# Mutational trials of a nanobody against the CRISPR-associated protein Cas6/Csy4

Target, subtype I-F Cas6/Csy4 from Gammaproteobacteria: MDANYYLDIRVLESSDDTDLKLGHIRNQIYTVIHGAFRKLPAHYALALEISDKLKAKQEQFEKKHGRSAKPNFDILRIFAEKQDELDELIEAIKGHWKIRDYTVLGVAIPVPAAKISGWKSYRKFRIPTLKAERTKLSHQNEPLRDRRLKTAKGMPFFQVVSSTGHGFTVIIDVQESEDAGYGLPDSYGLARKESPFALPVF

Starting binder, a nanobody (VHH): QVQLQESGGGLVQAGGSLRLSCAASGNISRIDAVGWYRQAPGKEREFVAAIFSDDFKIYADSVKGRFTISRDNAKNTVYLQMNSLKPEDTAVYYCASENSPYWGQGTQVTVSS

Predicted complex (target, then binder):
């Protein structure tokens, strides 16, 4: 995709509500954004970023406790080809109470091409199912599933609720890339295996 | 959340200059990007220029070489210096940032021929 413009959505953690931790809040925010991606005609790609505030908090934790902070993110960076495509996304979500109350919603800004220092791909990381009674393939899948579950530890993820109330997990495999590629994002804003692309880091 | 207020618009002859100000209620050095946008009657709002926290600057092709964006952190203000103004620069100019999603009233710039 041509990632020419970006929009930052910074997810806020409530200090006054122990039930509204960053992970829970960003799952709800991502569900709203995914709903808008499905309704709008443009192609939107998702990157995950960390604010200076959250980065400083992690550094303070590491100094205090002498061990690494867990990887984390609080910025959903959305890319599109045109400014008006991001303006439409903003209009579609800005009135939603979760966006209003739990995010700082930015504006569409051109990607500063001269600042690009690299590229990252954001692709769905799939875990094979283990259903012995249904497929008779559970034993064949077991070693692959075990390796992928181990690999998935520490990967960024969202827990999404479908329109029918079913929950599922979107695990994101983030890899450095040499170039942007030519693929288009899916309705989750993620790269497809058969049509890869990467997003600018700047 | 930072609030932004535009000022400095006015009427100017073609070839003239004007400086717009975008005053912030909070510390602009903590904002990753602040940008100027403009909207002419009957047209969509378009990007003009942006300045990043590290002073990196980007410009729309239509204004490169004529407009300069700058920042004064002590005054919490972003400026847009507009030189060699043309009638097609006539618009309402807005500033916005990653922390200010709402468009204000803007400041009118009118360039007469």
């Amino acid at each position: 995709m041509d990632a020419n413009y970006y929009l930052d959505i910074r997810v806020l953690e409530s200090s006054d509500d122990t039930d509204l931790k960053l992970g829970h809040i960003r799952n709800q925010i991502y569900t709203v954004i995914h709903g808008a991606f499905r309704k709008l005609p443009a192609h939107y790609a998702l990157a995950l970023e960390i604010s200076d505030k959250l980065k400083a908090k992690q550094e303070q934790f590491e100094k205090k406790h002498g061990r690494s902070a867990k990887p984390n993110f609080d910025i959903l960076r959305i890319f599109a080809e045109k400014q008006d495509e991001l303006d439409e996304l903003i209009e579609a979500i800005k009135g939603h109470w979760k966006i209003r109350d739990y995010t700082v919603l930015g504006v569409a800004i051109p990607v500063p091409a001269a600042k690009i220092s690299g590229w990252k791909s954001y692709r769905k990381f799939r875990i094979p199912t283990l259903k012995a009674e249904r497929t008779k393939l559970s034993h064949q899948n077991e070693p692959l599933r075990d390796r992928r579950l181990k690999t998935a530890k520490g990967m960024p993820f969202f827990q999404v609720v479908s329109s029918t109330g079913h929950g599922f997990t979107v695990i994101i495999d983030v890899q450095e890339s040499e170039d942007a590629g030519y693929g288009l994002p899916d309705s989750y804003g993620l790269a497809r295996k058969e049509s890869p692309f990467a997003l600018p880091v700047f | 959340q930072v609030q932004l207020q535009e000022s400095g618009g006015g009427l100017v002859q073609a070839g003239g200059s004007l400086r717009l100000s975008c005053a912030a209620s909070g510390n602009i050095s903590r904002i990753d990007a602040v940008g100027w946008y403009r909207q002419a009657p009957g047209k969509e709002r378009e990007f003009v220029a942006a300045i990043f926290s590290d002073d990196f600057k980007i410009y729309a092709d239509s204004v490169k070489g004529r407009f300069t964006i700058s920042r004064d952190n002590a005054k919490n203000t972003v400026y847009l210096q507009m030189n060699s103004l043309k009638p097609e620069d006539t618009a309402v100019y807005y500033c916005a940032s990653e922390n200010s999603p709402y468009w204000g009233q803007g400041t009118q710039v009118t360039v007469s021929s």

The site centres on the target's V104–K115 segment, which runs from a strand through a largely nonpolar loop into a helix. The binder's CDR3 lies along V104, L105 and V107, while CDR2 covers P110, P112, A114 and K115. Framework residues hydrogen-bond to the target's A108 and Q83.

All structures and outcomes here are computed, with no affinity measurements behind them. Numbering is sequential along each chain, not by an antibody scheme. Mutations are always in the binder, and the current lead is initially the starting design.

## Trial 1. F52->D/S100->Y

With F52->D/S100->Y, the binder is predicted to bind far less avidly. In the current lead, F52 of CDR2 rests on the target's P112, and S100 of CDR3 grazes its V107. The variant has no reliable pose. Replacing a ring with a carboxylate beside proline plausibly costs nonpolar contact, but the tyrosine may also contribute. The current lead stays.

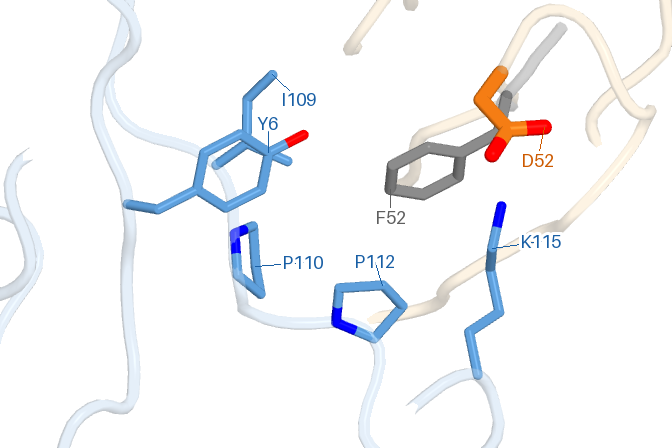
F52->D near the target's P110, P112 and K115, overlaid on the earlier pose, with the old side chain gray, the new one orange and target residues blue. The close-ups each come from a single predicted structure, whose polar contacts are dashed; the text goes by what most predictions agree on, which may be fewer bonds.

## Trial 2. I28->L/I31->L/I58->Y

The set I28->L/I31->L/I58->Y falls far below the current lead in the predictions and is dropped. The CDR1 isoleucines make no consistent target contact, whereas I58 of CDR2 sits against the target's P110 and P112. No dependable complex emerges. A tyrosine too bulky for the prolines is the likeliest cause, although the CDR1 changes could act indirectly.

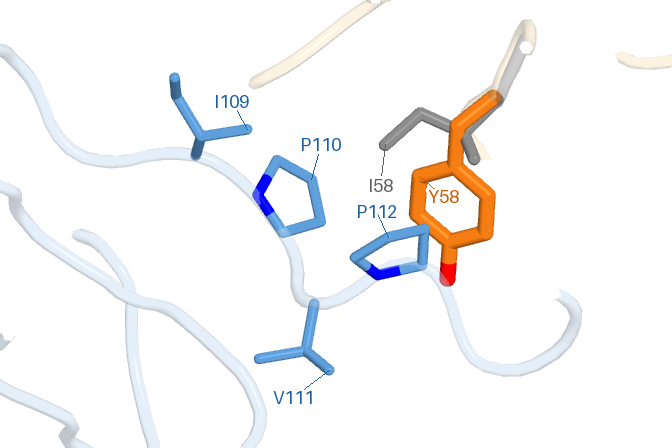
I58->Y beside the target's I109, P110, V111 and P112.

## Trial 3. F52->R/F56->W/S97->N

For this binder, F52->R/F56->W/S97->N is predicted to hinder binding severely. The CDR2 phenylalanines share the target's P112, with F56 also reaching A114 and K115, and S97 of CDR3 skims G106 and V107. The variant cannot be placed with confidence. Arginine near the target's K115 could be repelled, but no mutation is isolated. None is kept.

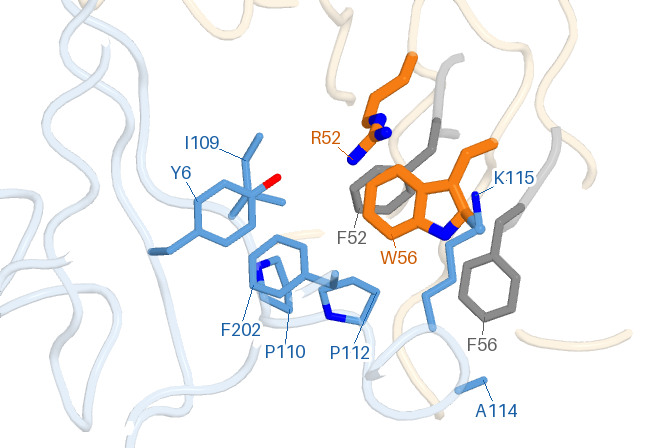
F52->R and F56->W around the target's P112, A114 and K115.

## Trial 4. F56->Y

F56->Y leaves the binder about as potent as the current lead, by prediction. Tyrosine lies against the target's P112, A114 and K115 just as phenylalanine does. The ring appears to do the work, and the hydroxyl adds no evident interaction. F56 is retained.

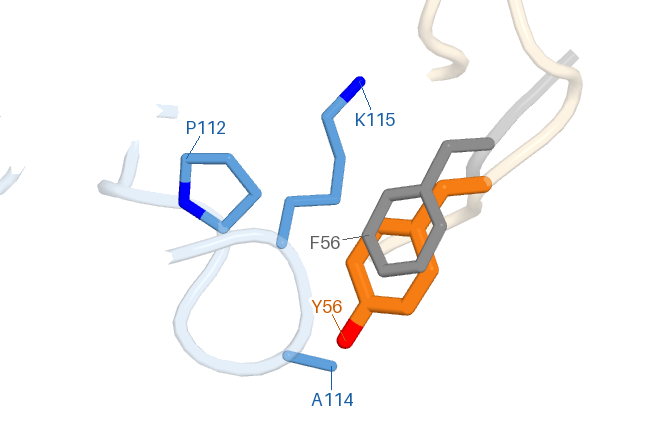
F56->Y against the target's P112, A114 and K115.

## Trial 5. I58->F

With I58->F, the binder is expected to bind far less avidly. Isoleucine's contact with the target's P110 and P112 gives way to an uncertain pose. Both side chains are hydrophobic, so shape is the probable problem: a rigid ring may not fit where a branched chain does. This would also suit the tyrosine result in trial 2. I58 stays.

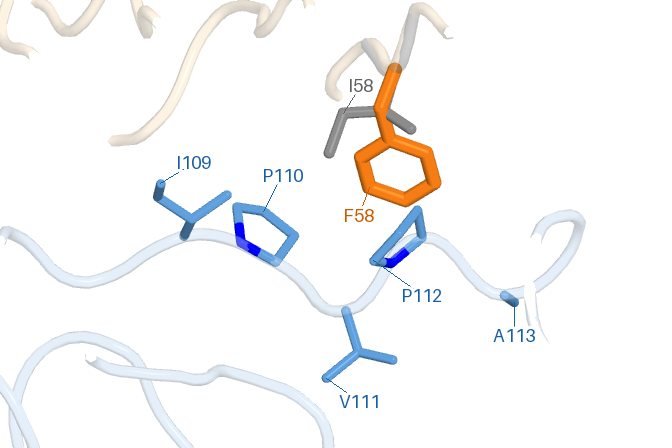
I58->F overlaid on the earlier pose, near the target's P110, V111 and P112.

## Trial 6. D32->K/S100->R

The pair D32->K/S100->R outperforms the current lead in the predictions. In CDR1, D32 has no stable contact, while K32 comes near the target's like-charged R77. In CDR3, R100 brushes the target's L105, G106 and V107, where serine brushes only V107. The binder's Y102 also gains contact with the target's K94. These contacts do not clearly explain the gain or assign it to either mutation. The variant becomes the current lead.

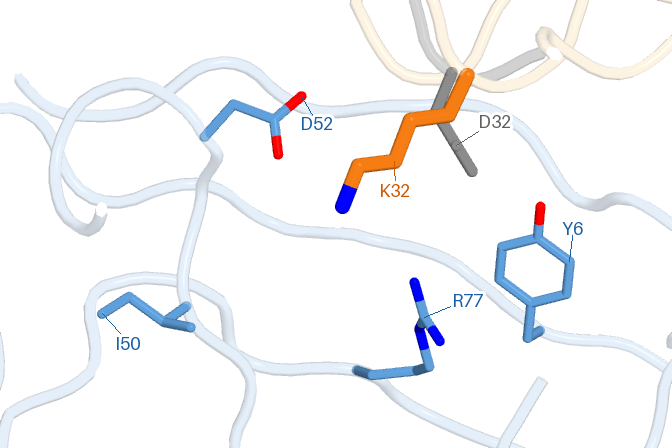
D32->K among the target's Y6, I50, D52 and R77.

## Trial 7. P101->Y

For this binder, P101->Y is predicted to help binding. Proline at this CDR3 position rests only on the target's L105. Tyrosine lies against I90, K94, L105 and V107 and hydrogen-bonds to E91, while the binder's Y102 loses its contact with K94.

Residue 101 also forms a backbone-to-backbone hydrogen bond with the target's L105. Proline has no amide hydrogen to donate, so freeing the backbone may matter alongside the broader packing. Y101 is carried forward.

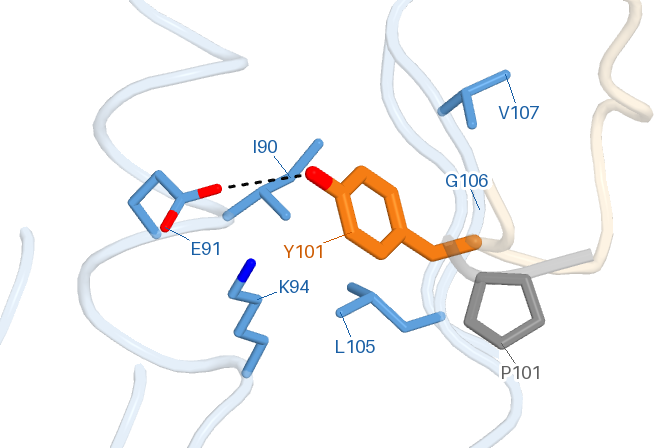
P101->Y among the target's I90, E91, K94, L105 and V107.

## Trial 8. K32->L/Y101->D

K32->L/Y101->D renders the binder far less potent than the current lead in the models. Beforehand, K32 lightly touches the target's I50 and D52, and Y101 makes the contacts just described. Afterwards no pose is trustworthy. Aspartate would give up the ring's packing and bring negative charge toward the target's E91, though losing the lysine may count too. Both mutations are discarded.

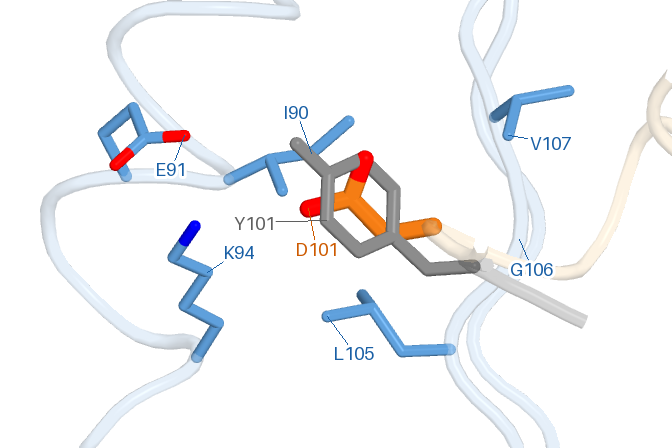
Y101->D overlaid on the earlier pose, near the target's I90, E91, K94 and L105.

## Trial 9. F56->I/N99->I

With F56->I/N99->I, the binder is predicted to bind much as before. I56 keeps the target's A114 and K115 but loses P112, while the binder's F52 and D54 gain packing against K115. In CDR3, residue 99 only skims the target's V104 and L105 in either form. Position 56 apparently accepts an aliphatic side chain, at least in this pairing. The current lead is unchanged.

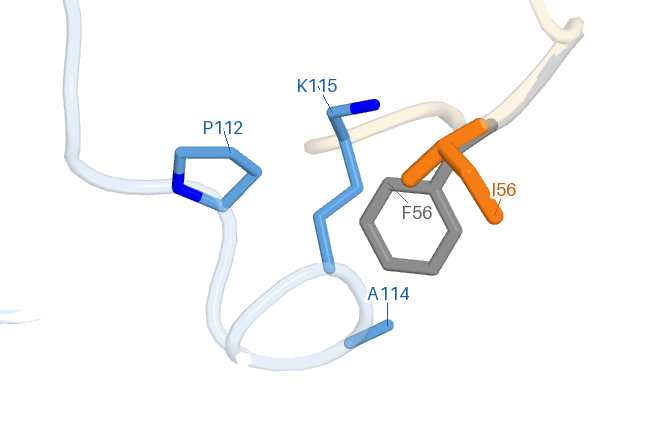
F56->I beside the target's P112, A114 and K115.

## Trial 10. D54->T/I58->V/Y101->F

The set D54->T/I58->V/Y101->F is computed to underperform the current lead by a wide margin. In CDR2, threonine removes the salt bridge from D54 to the target's K115, while V58 still meets P110 and P112. F101 keeps its packing and backbone bond with the target's L105, but loses the E91 hydrogen bond and the contacts with I90, K94 and V107.

New contacts with the target's F202, I109 and Q83 evidently do not compensate. The losses at positions 54 and 101 are both plausible causes, and the set is dropped.

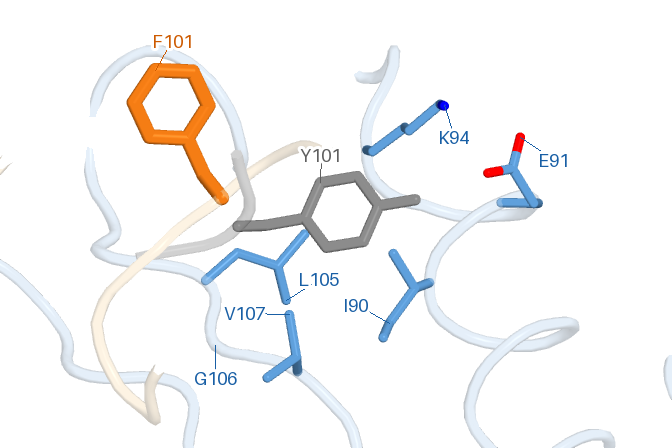
Y101->F near the target's I90, E91, K94 and L105.

## Trial 11. A33->I/E98->V/Y101->G

For this binder, A33->I/E98->V/Y101->G is predicted to improve binding. In CDR3, E98 touches the target's I109 but sits near the like-charged D8. Valine removes that charge, packs against V107 and I109, and makes a backbone-to-backbone hydrogen bond with V107. The binder's F47 and I58 also gain I109, while A96 loses V107.

In CDR1, I33 only grazes the target's Y6 and I109, as alanine does. G101 gives up tyrosine's packing and hydrogen bonds, merely brushing the target's L105–V107. Valine offers the clearest explanation, perhaps helped by glycine's flexibility, but the contributions are not separated. All three mutations enter the current lead.

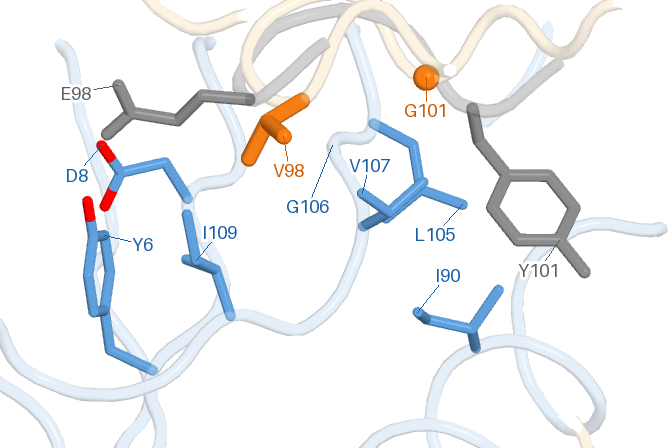
E98->V and Y101->G along the target's D8, L105, V107 and I109.

## Trial 12. A50->F

A50->F is expected to make the binder far less potent than the current lead. This CDR2 alanine lies at the edge of contact with the target's I109, and phenylalanine leaves the complex without a credible pose. With the binder's F47, I58 and V98 already around I109, there is probably no room for a ring. A50 stays.

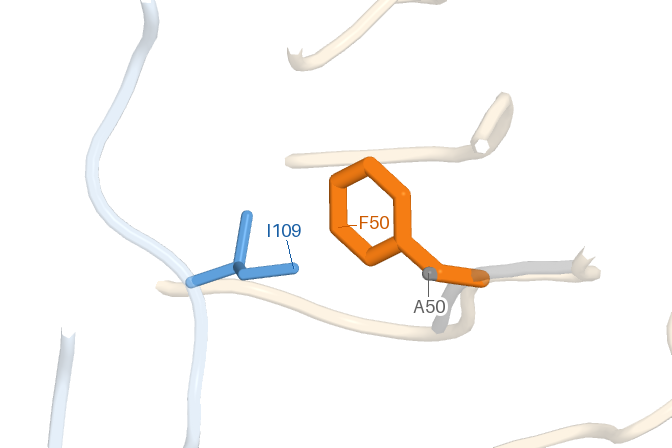
A50->F beside the target's I109.

## Trial 13. G101->W

With G101->W, the binder is predicted to bind far less avidly. Glycine lies lightly along the target's L105–V107, whereas the tryptophan variant has no dependable placement. Bulk alone is an incomplete explanation, since tyrosine helps here in trial 7. The indole may be too large, or CDR3 may leave less space once V98 pairs with the target's backbone. G101 is retained.

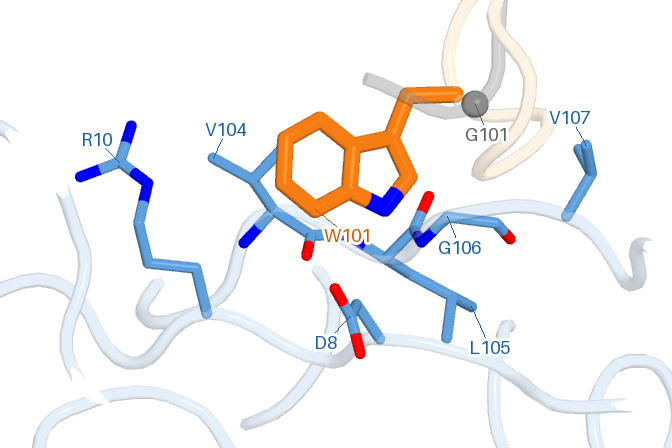
G101->W overlaid on the earlier pose, near the target's R10 and V104–V107.

## Trial 14. I33->Y/F56->P/G101->Y

The set I33->Y/F56->P/G101->Y ranks far below the current lead in the predictions, and its pose is unresolved. It enlarges I33 beside the target's Y6 and I109, removes the F56 ring from P112, A114 and K115, and restores tyrosine near L105. Proline could also distort CDR2, so the result does not show whether Y101 itself still fits. Nothing is carried forward.

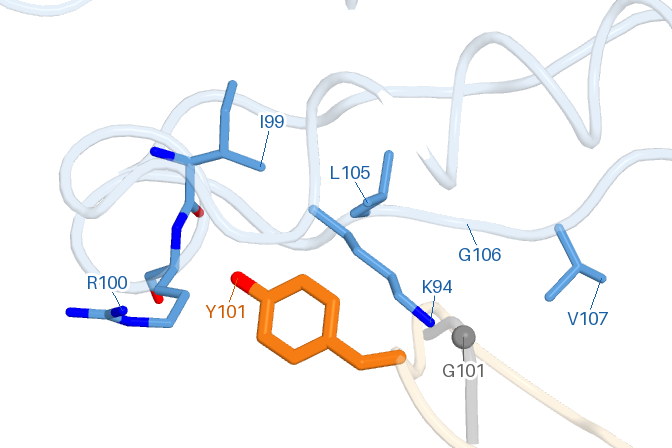
G101->Y overlaid on the earlier pose, near the target's K94 and L105–V107.

## Trial 15. F56->T

For this binder, F56->T is predicted to hinder binding greatly. Phenylalanine covers the target's P112, A114 and K115, and with threonine no reliable complex is obtained. Given the tolerance of tyrosine and isoleucine in earlier backgrounds, threonine probably offers too little nonpolar surface. F56 stays.

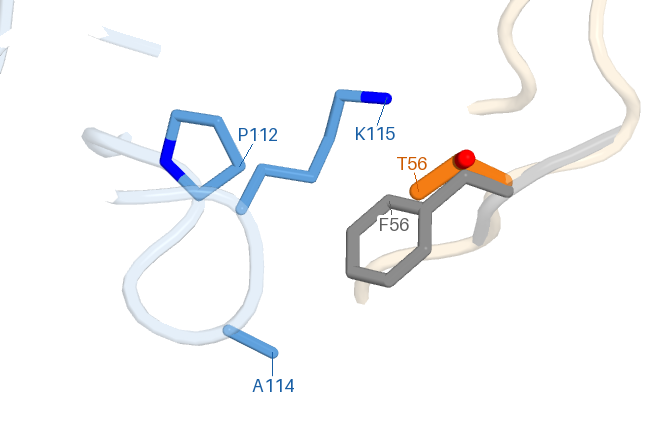
F56->T overlaid on the earlier pose, beside the target's P112, A114 and K115.

## Trial 16. D54->Q/F56->H/R100->S

D54->Q/F56->H/R100->S leaves the binder far less potent than the current lead, as modelled, with an uncertain pose. Glutamine cannot keep the salt bridge to the target's K115, and histidine is more polar than the ring it replaces. Serine removes an arginine that rests on the target's V104, albeit near the like-charged R10. Any of these could contribute, and none is kept.

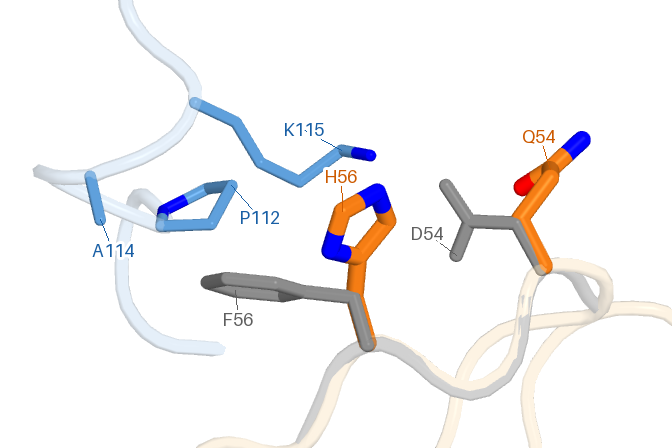
D54->Q and F56->H overlaid on the earlier pose, near the target's P112, A114 and K115.

## Trial 17. F52->W

With F52->W, the binder is expected to bind about as well as before. Tryptophan keeps phenylalanine's contact with the target's P112 and extends to I109 and K115. The position appears to have room for a larger ring, but the added contact brings no clear gain. F52 is retained.

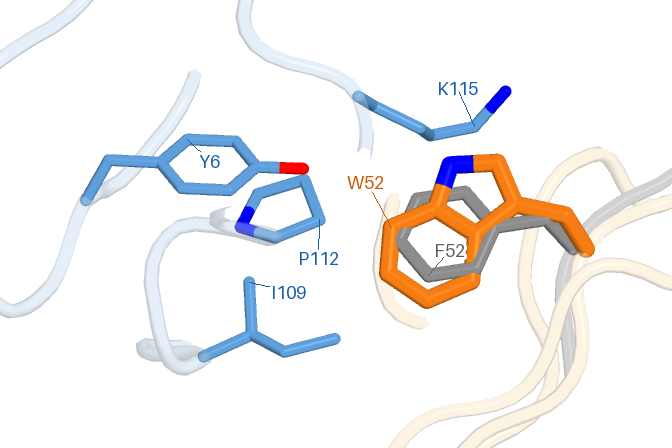
F52->W among the target's Y6, I109, P112 and K115.

## The best design

The best design comes from trial 11 and carries D32->K/A33->I/E98->V/S100->R/P101->G relative to the start. It is predicted to bind far better than the starting design, with a confidently modelled interface.

Final sequence: QVQLQESGGGLVQAGGSLRLSCAASGNISRIKIVGWYRQAPGKEREFVAAIFSDDFKIYADSVKGRFTISRDNAKNTVYLQMNSLKPEDTAVYYCASVNRGYWGQGTQVTVSS

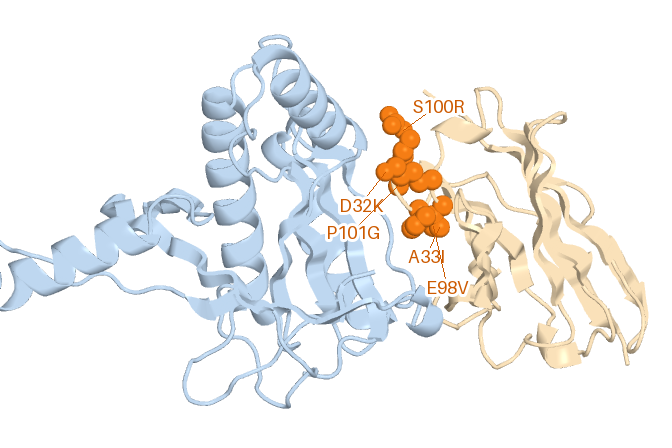
The final complex, with the target pale blue, the binder pale orange and side chains that differ from the start as orange spheres.

## What the target wants from a binder

The predictions favor close nonpolar cover of the target's V107–P112 loop. The binder's V98 packs against V107 and I109 and pairs with the backbone, without placing an acid near the target's D8. Framework Y37, F47 and W103 add packing, and Y37, R45 and F47 hydrogen-bond to the target's A108 or Q83.

In CDR2, the predictions favor an aromatic ring at 52 and a sizeable hydrophobic side chain at 56, covering the target's P112, A114 and K115. Positions 50 and 58 suit alanine and isoleucine respectively.

In the final model, the binder's D54 forms a salt bridge with the target's K115, and its K32 forms another with the target's D52. Variants lacking D54 or reversing the gain of K32 fare poorly, though neither position is tested alone. Position 101 probably depends on its surroundings: tyrosine improves on proline, yet the best design carries glycine.

The predictions disfavor rings at 50 and 58, threonine at 56 and tryptophan at 101. Charged residues at 52 and aspartate at 101 are also suspect, though they appear only in combinations.